# Fitting an antibody to a helical face of ZYRO0E01628p

The surface this antibody covers on ZYRO0E01628p, a Zygosaccharomyces protein, consists of two helical stretches and the loop between them. It mixes basic, acidic and nonpolar side chains.

Target sequence: MTGLSESFLQLTMLGDGSPNEDVLQLLMYSNFREQLSESAQELHNITDRILVHRASRSVTSIEAHGLILPLMAMLIESRERAKRIYRDALSSRMSTTTDWNIDPLCDEVHEELIRTNDLLKLYPRRESLW

Starting antibody Fv: VH: QVQLQESGPGLVKPSETLSLTCTVSGFSVENQHWHWVRQAPGKGLEWLGVINLTEITTYNTPFTSRLTISVDTSKNQFSLKLSSVTAADTAVYYCARMYKRNFDHWGQGTLVTVSS VL: EIVLTQSPDFQSVTPKEKVTITCRASQSVGSYLHWYQQKPDQSPKLLIKHASTLVSGIPSRFSGSGSGTDFTLTINSLEAEDAATYYCQQSFGYLFTFGQGTKLEIK

Predicted complex (target, then binder):
Amino acid sequence: MTGLSESFLQLTMLGDGSPNEDVLQLLMYSNFREQLSESAQELHNITDRILVHRASRSVTSIEAHGLILPLMAMLIESRERAKRIYRDALSSRMSTTTDWNIDPLCDEVHEELIRTNDLLKLYPRRESLW
Amino acid sequence: QVQLQESGPGLVKPSETLSLTCTVSGFSVENQHWHWVRQAPGKGLEWLGVINLTEITTYNTPFTSRLTISVDTSKNQFSLKLSSVTAADTAVYYCARMYKRNFDHWGQGTLVTVSS
Amino acid sequence: EIVLTQSPDFQSVTPKEKVTITCRASQSVGSYLHWYQQKPDQSPKLLIKHASTLVSGIPSRFSGSGSGTDFTLTINSLEAEDAATYYCQQSFGYLFTFGQGTKLEIK
């Protein structure tokens, strides 16, 4: 029972009981790499689905709007989630080496967030259901 | 096209607070990294700090106790306040956007003179 | 703090000559090193991003090279309009820094 727990603790600790900074850095990178990549992809996919409906010539403007509004609601939620992940990743950024750098992934989330700004101008959140 | 324009008093008395606003046009102020950079007369560029896309601030070490950067989304602006100024704070102040970790857009700069 | 040291501080050059400016970082910044041009009474303008990528609209006589700690900005065949102060800037650390600047003048 205790052997697995002891082996895990040894992987994260140095012989003097202090944290193994290299192992902790790798774990931090792996955790945020997945979250940042998934957030960027989610924003990208929702944005592209909205843009496809916006550009469609096979439906009326009213029909396009009906397809876009539910996607805008998803986009707003996805933006808030992406911002939380970004903030948490940034606050966890330590003395990062160039090998385990989360900055390119943070940049991808940032790029996707910028793309959503224009959509929020075109389809502003309405408090009435008009 | 993105444009940045600094505004604020050009003259500030010692010990008072320097206050500047950067008005952003052509672009939403939201979800961006907004920086302040200054340049004393005849000197080089000095980075002051940033407010990031999640509104978390980071300030250059000499300014941590005196500098406040904030964003106002309703006016599409961000701002700088530097308290307890001295003559050493006389400079041209620039607002700038950082995109992919480089400064791709700059304001025109505004001279602030600290003098009695 | 990551200190950037440019060389030379100051250079007077003849048109059409090749100019090199170096930037040395006190620790590795990877490719997070950018070059700016500042003409008198103007704001800085981004020339080279990420050590070697030429910004759209910048003349091809400008180029950048290097990684880690040693970086070079090159102007092939200097033009009169290139008289300016040039700055390197690192964005690897939490605290961003600029080099002290290199002023180019035309003879």

All structures and all gains or losses in binding come from computation, and none has been checked by experiment. Numbering runs sequentially along each chain. Antibody residues are marked heavy or light, and all others belong to the target. Each variant is built from, and compared with, the best design so far, called the incumbent.

## Variant 1

Problem: What follows from Q to Y at heavy position 32 together with R to I at heavy position 101?

Solution: The variant is expected to be a much weaker binder. In the incumbent, heavy Q32 hydrogen-bonds to H110 and rests on I114, while heavy R101 forms a salt bridge with D103. The variant cannot be placed reliably, so losing these polar contacts is only a possible explanation.

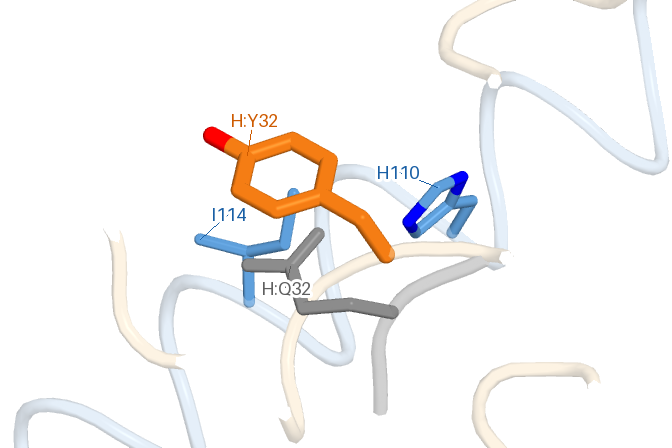
Q to Y at heavy position 32 is shown beside H110 and I114, with the old side chain gray, the new one orange and target residues blue. Here and below, any dashes link polar atoms that lie close in one sampled model; a bond that most other predictions lack is treated as absent in the text.

## Variant 2

Problem: How does the design fare with N to D at heavy position 31 and F to S at light position 92?

Solution: The modelled interaction gets stronger, and both substitutions carry forward. Heavy N31 hydrogen-bonds to K83 and N117; aspartate keeps the N117 bond and forms salt bridges with R79 and K83. Light F92 only grazes the target, and serine makes no lasting contact. Charge pairing is the likely benefit, though the two substitutions are not separated.

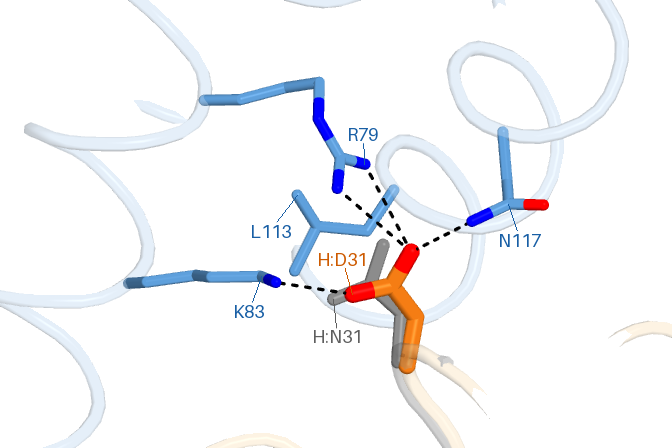
N to D at heavy position 31 is shown with R79, K83, L113 and N117.

## Variant 3

Problem: What does Y to K at heavy position 99, in CDR-H3, do?

Solution: It is predicted to destabilize the complex greatly. Tyrosine lies against H110 and I114, whereas lysine keeps only I114. A broad ring probably covers this patch better than a flexible, charged chain.

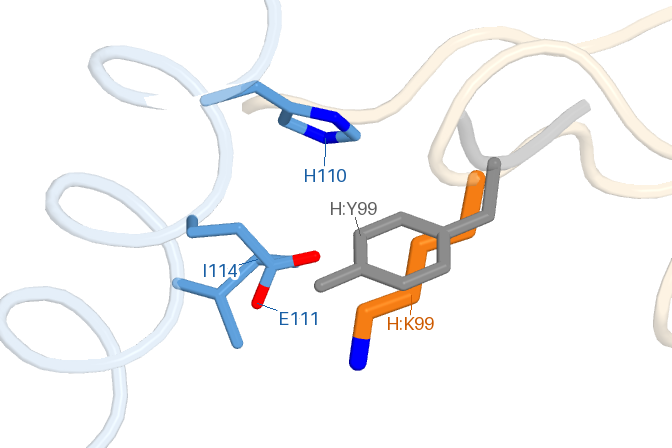
Y to K at heavy position 99 appears with H110, E111 and I114.

## Variant 4

Problem: What about Q to R at heavy position 32 with G to N at light position 93?

Solution: A far weaker binder is expected. Heavy Q32 contacts H110 and I114 in the incumbent, and light G93 just brushes R93. Both replacements are larger, but without a dependable structure, crowding remains a guess.

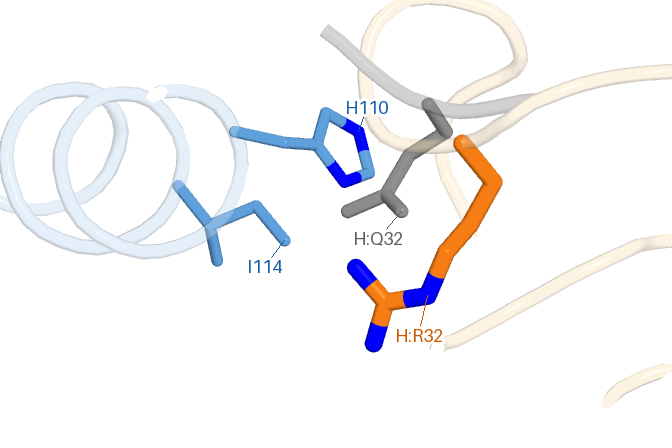
Q to R at heavy position 32 appears beside H110 and I114.

## Variant 5

Problem: How does the complex respond to N to K at heavy position 52 and R to H at heavy position 101?

Solution: The modelled interaction gets much weaker. Heavy N52 hardly reaches Y86 and L90; lysine leans on L90 but brings its positive charge near R93. Heavy H101 trades arginine's salt bridge with D103 for a hydrogen bond to D107, and heavy Q32 and heavy L53 lose contacts with H110. Repulsion and the lost bridge may both contribute.

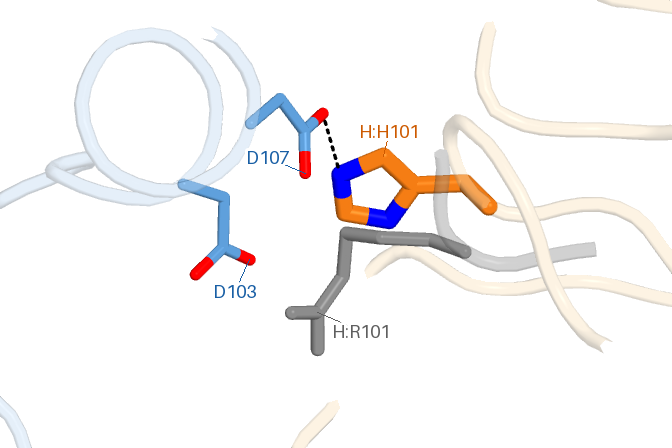
R to H at heavy position 101 is drawn with D103 and D107.

## Variant 6

Problem: What comes of T to Q at heavy position 54 plus Y to N at heavy position 99?

Solution: The pair is predicted to destabilize the complex severely. In the incumbent, heavy T54 nestles against K83, Y86 and R87, and heavy Y99 covers H110 and I114. No trustworthy arrangement emerges for the variant, although variant 3 makes loss of the ring a plausible factor.

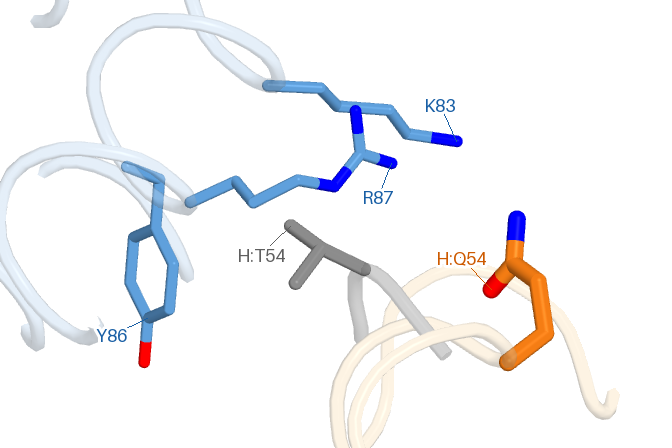
T to Q at heavy position 54 is overlaid on the incumbent's pose, beside K83, Y86 and R87.

## Variant 7

Problem: What is the effect of N to D at heavy position 52, in CDR-H2?

Solution: This variant is expected to be a stronger binder and becomes the incumbent. Contacts do not explain why: asparagine skims Y86 and L90, aspartate holds no steady contact, and some packing elsewhere disappears. Since lysine here approaches R93, a negative charge may suit the basic surroundings at longer range.

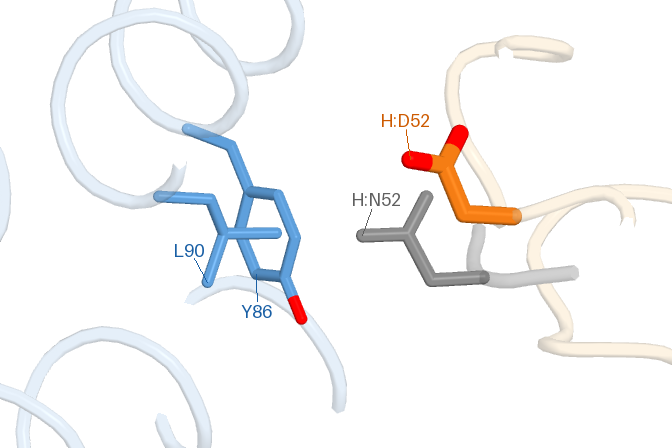
N to D at heavy position 52 is shown near Y86 and L90.

## Variant 8

Problem: What happens with K to R at heavy position 100 and R to D at heavy position 101?

Solution: The modelled interaction gets far weaker. In the incumbent, heavy K100 rests on D107 and heavy R101 sits near the like-charged R93. The variant's placement is uncertain, but aspartate might exchange that repulsion for another with nearby D103 and D107.

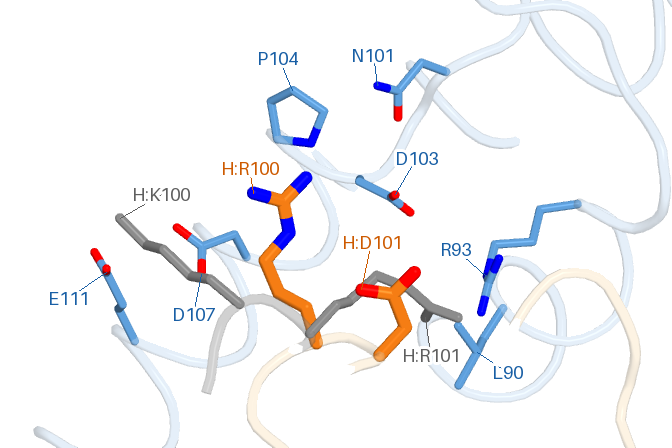
K to R at heavy position 100 and R to D at heavy position 101 appear among R93, D103, D107 and E111.

## Variant 9

Problem: How does S to I at light position 92, in CDR-L3, affect binding?

Solution: Predicted binding is about the same, so serine stays. In this incumbent, light S92 makes backbone hydrogen bonds with R93 and S95, while isoleucine instead touches T97. The exchange appears roughly even.

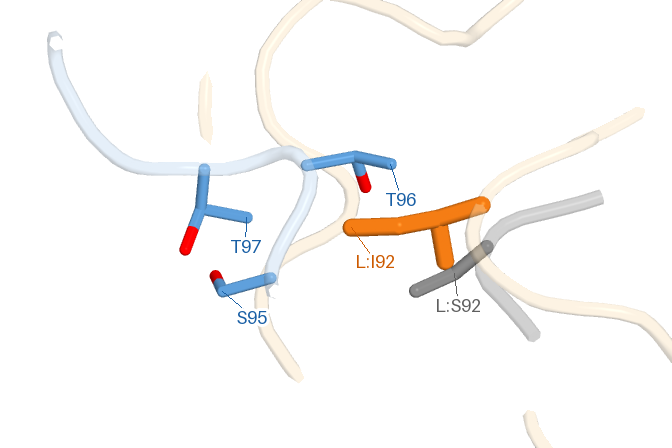
S to I at light position 92 is drawn with S95, T96 and T97.

## Variant 10

Problem: What results from I to V at heavy position 56 with G to L at light position 93?

Solution: Together they are predicted to stabilize the complex, and both are kept. Heavy V56 meets R87 just as isoleucine does. Where light G93 scarcely reaches R93, leucine lies across M94, T96 and T97. Light Y94 also gains a backbone-to-backbone hydrogen bond with M94, though hydrogen bonds to R93 and N101 are lost. The added packing probably helps, but neither substitution is tested alone.

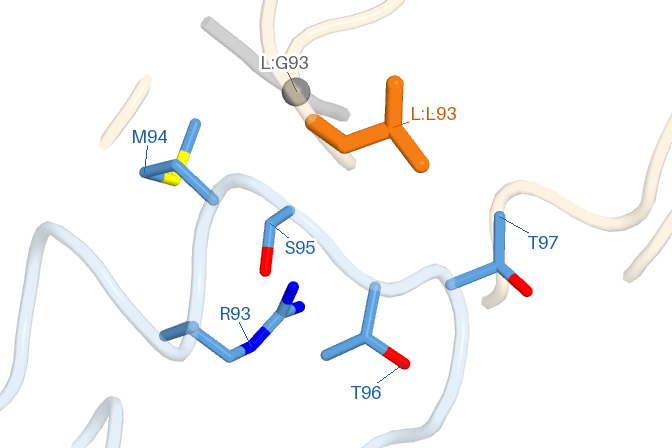
G to L at light position 93 is shown along target residues R93 through T97.

## Variant 11

Problem: What does L to F at light position 93 bring?

Solution: The modelled interaction is essentially unchanged, and leucine remains. Both side chains cover M94, T96 and T97, suggesting that this patch accepts either nonpolar shape.

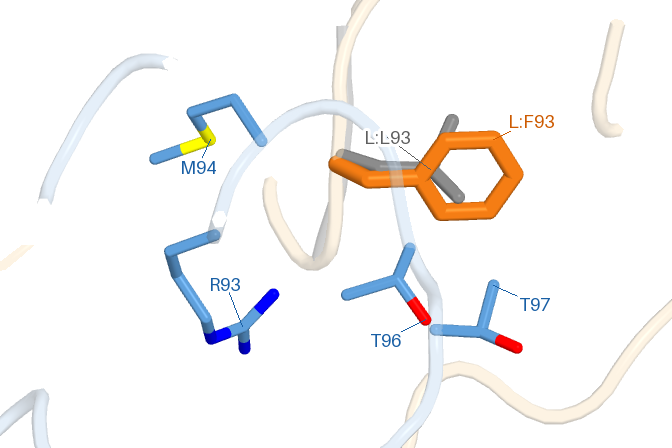
L to F at light position 93 appears with R93, M94, T96 and T97.

## Variant 12

Problem: How do K to F at heavy position 100 and N to Y at heavy position 102 play out?

Solution: The result is expected to be a much weaker binder. Phenylalanine keeps lysine's contact with D107 but cannot form its salt bridge with E111. Heavy position 102 has no persistent target contact before or after. The missing charge is a likely cause, though the tyrosine could act indirectly.

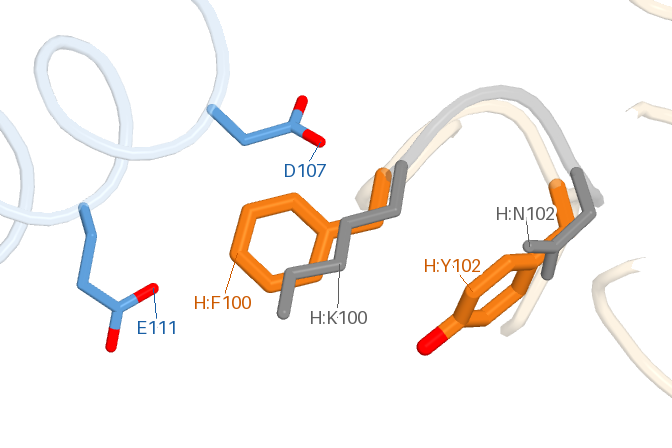
K to F at heavy position 100 and N to Y at heavy position 102 are shown with D107 and E111.

## Variant 13

Problem: With light L93 now next door, what does S to I at light position 92 do?

Solution: Predicted stability holds level, and the incumbent stands. Isoleucine retains serine's backbone hydrogen bond with R93 and adds contact with T97. Elsewhere, light L93 trades M94 for S95 and heavy D31 loses its bond to N117, so gains and losses may cancel.

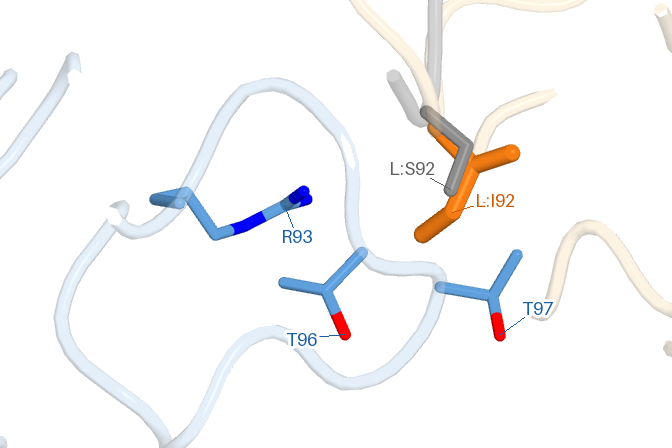
S to I at light position 92 appears beside R93, T96 and T97.

## Variant 14

Problem: Where do Y to A at heavy position 99 and Y to F at light position 94 lead?

Solution: They are predicted to destabilize the complex sharply. Heavy Y99 now rests on H110 and hydrogen-bonds to E111; alanine does neither. Light F94 still touches M94 and adds L90, but lacks the backbone bond that tyrosine makes with M94. Variant 3 points toward the heavy substitution, without excluding the light one.

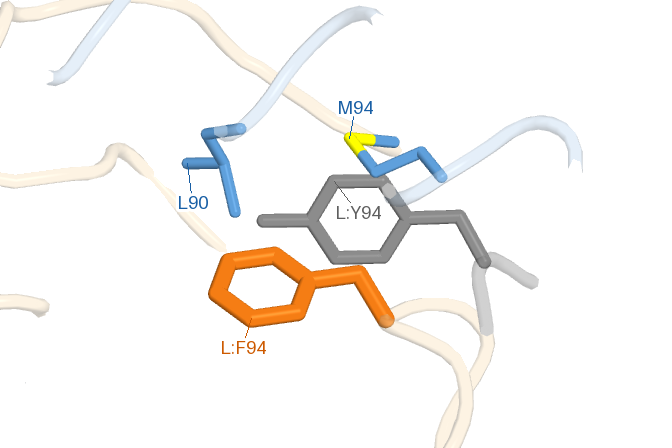
Y to F at light position 94 is drawn with L90 and M94.

## Variant 15

Problem: What follows from S to T at light position 28, in CDR-L1?

Solution: The variant is expected to bind about as well, and serine is retained. Either residue only brushes T97, so the extra methyl group probably has little to act on.

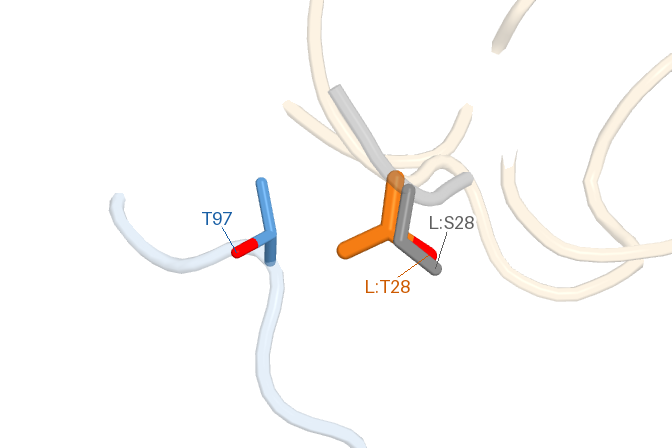
S to T at light position 28 is shown near T97.

## Variant 16

Problem: What is the effect of D to N at heavy position 31 with Y to D at light position 94?

Solution: The modelled interaction gets weaker. Heavy N31 hydrogen-bonds to K83 but gives up the salt bridges with R79 and K83. Light D94 loses tyrosine's hold on M94, and light L93 slips off M94 and T97. Either set of losses could contribute.

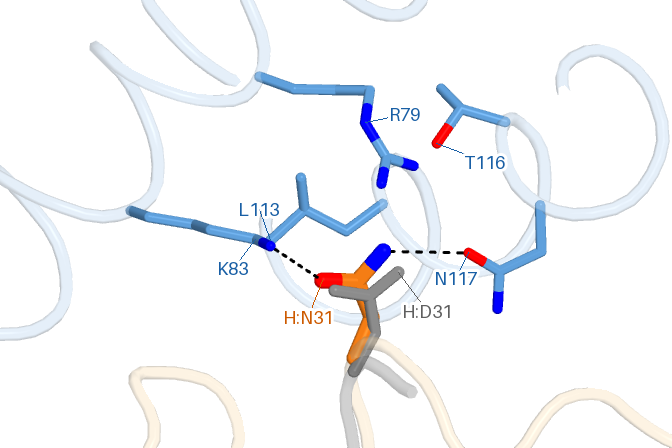
D to N at heavy position 31 appears with R79, K83, L113, T116 and N117.

## What the target wants

The best design is variant 10, expected to be a far stronger binder than the start. It carries N to D at heavy positions 31 and 52, I to V at heavy position 56, F to S at light position 92 and G to L at light position 93.

Final sequences: VH: QVQLQESGPGLVKPSETLSLTCTVSGFSVEDQHWHWVRQAPGKGLEWLGVIDLTEVTTYNTPFTSRLTISVDTSKNQFSLKLSSVTAADTAVYYCARMYKRNFDHWGQGTLVTVSS VL: EIVLTQSPDFQSVTPKEKVTITCRASQSVGSYLHWYQQKPDQSPKLLIKHASTLVSGIPSRFSGSGSGTDFTLTINSLEAEDAATYYCQQSSLYLFTFGQGTKLEIK

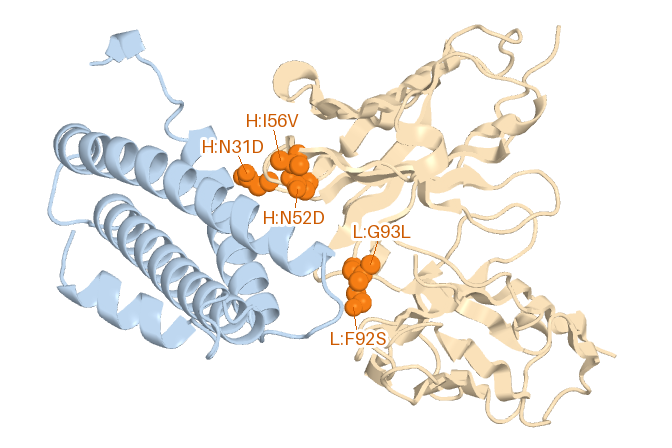
The final complex is shown with the target pale blue, the antibody pale orange and side chains that differ from the start as orange spheres.

The predictions favor charges matched to each helix. On the basic side, heavy D31 pairs with R79 and K83, and aspartate is preferred to asparagine at heavy position 52. On the acidic side, heavy K100 pairs with E111 and heavy R101 with D103.

They also favor tyrosine at heavy position 99 against H110, and a large nonpolar residue, leucine or phenylalanine, at light position 93 over M94, T96 and T97. Light Y94 adds a hold on M94, while heavy H33, L53, T54 and V56 cover the target around Y86 and R87. Light position 92 tolerates serine or isoleucine, and light position 28 serine or threonine.

The predictions disfavor replacing heavy Y99. They also argue against removing the positive charges at heavy positions 100 and 101, enlarging heavy Q32, and placing lysine at heavy position 52 or aspartate at light position 94, although these cautions rest on paired substitutions.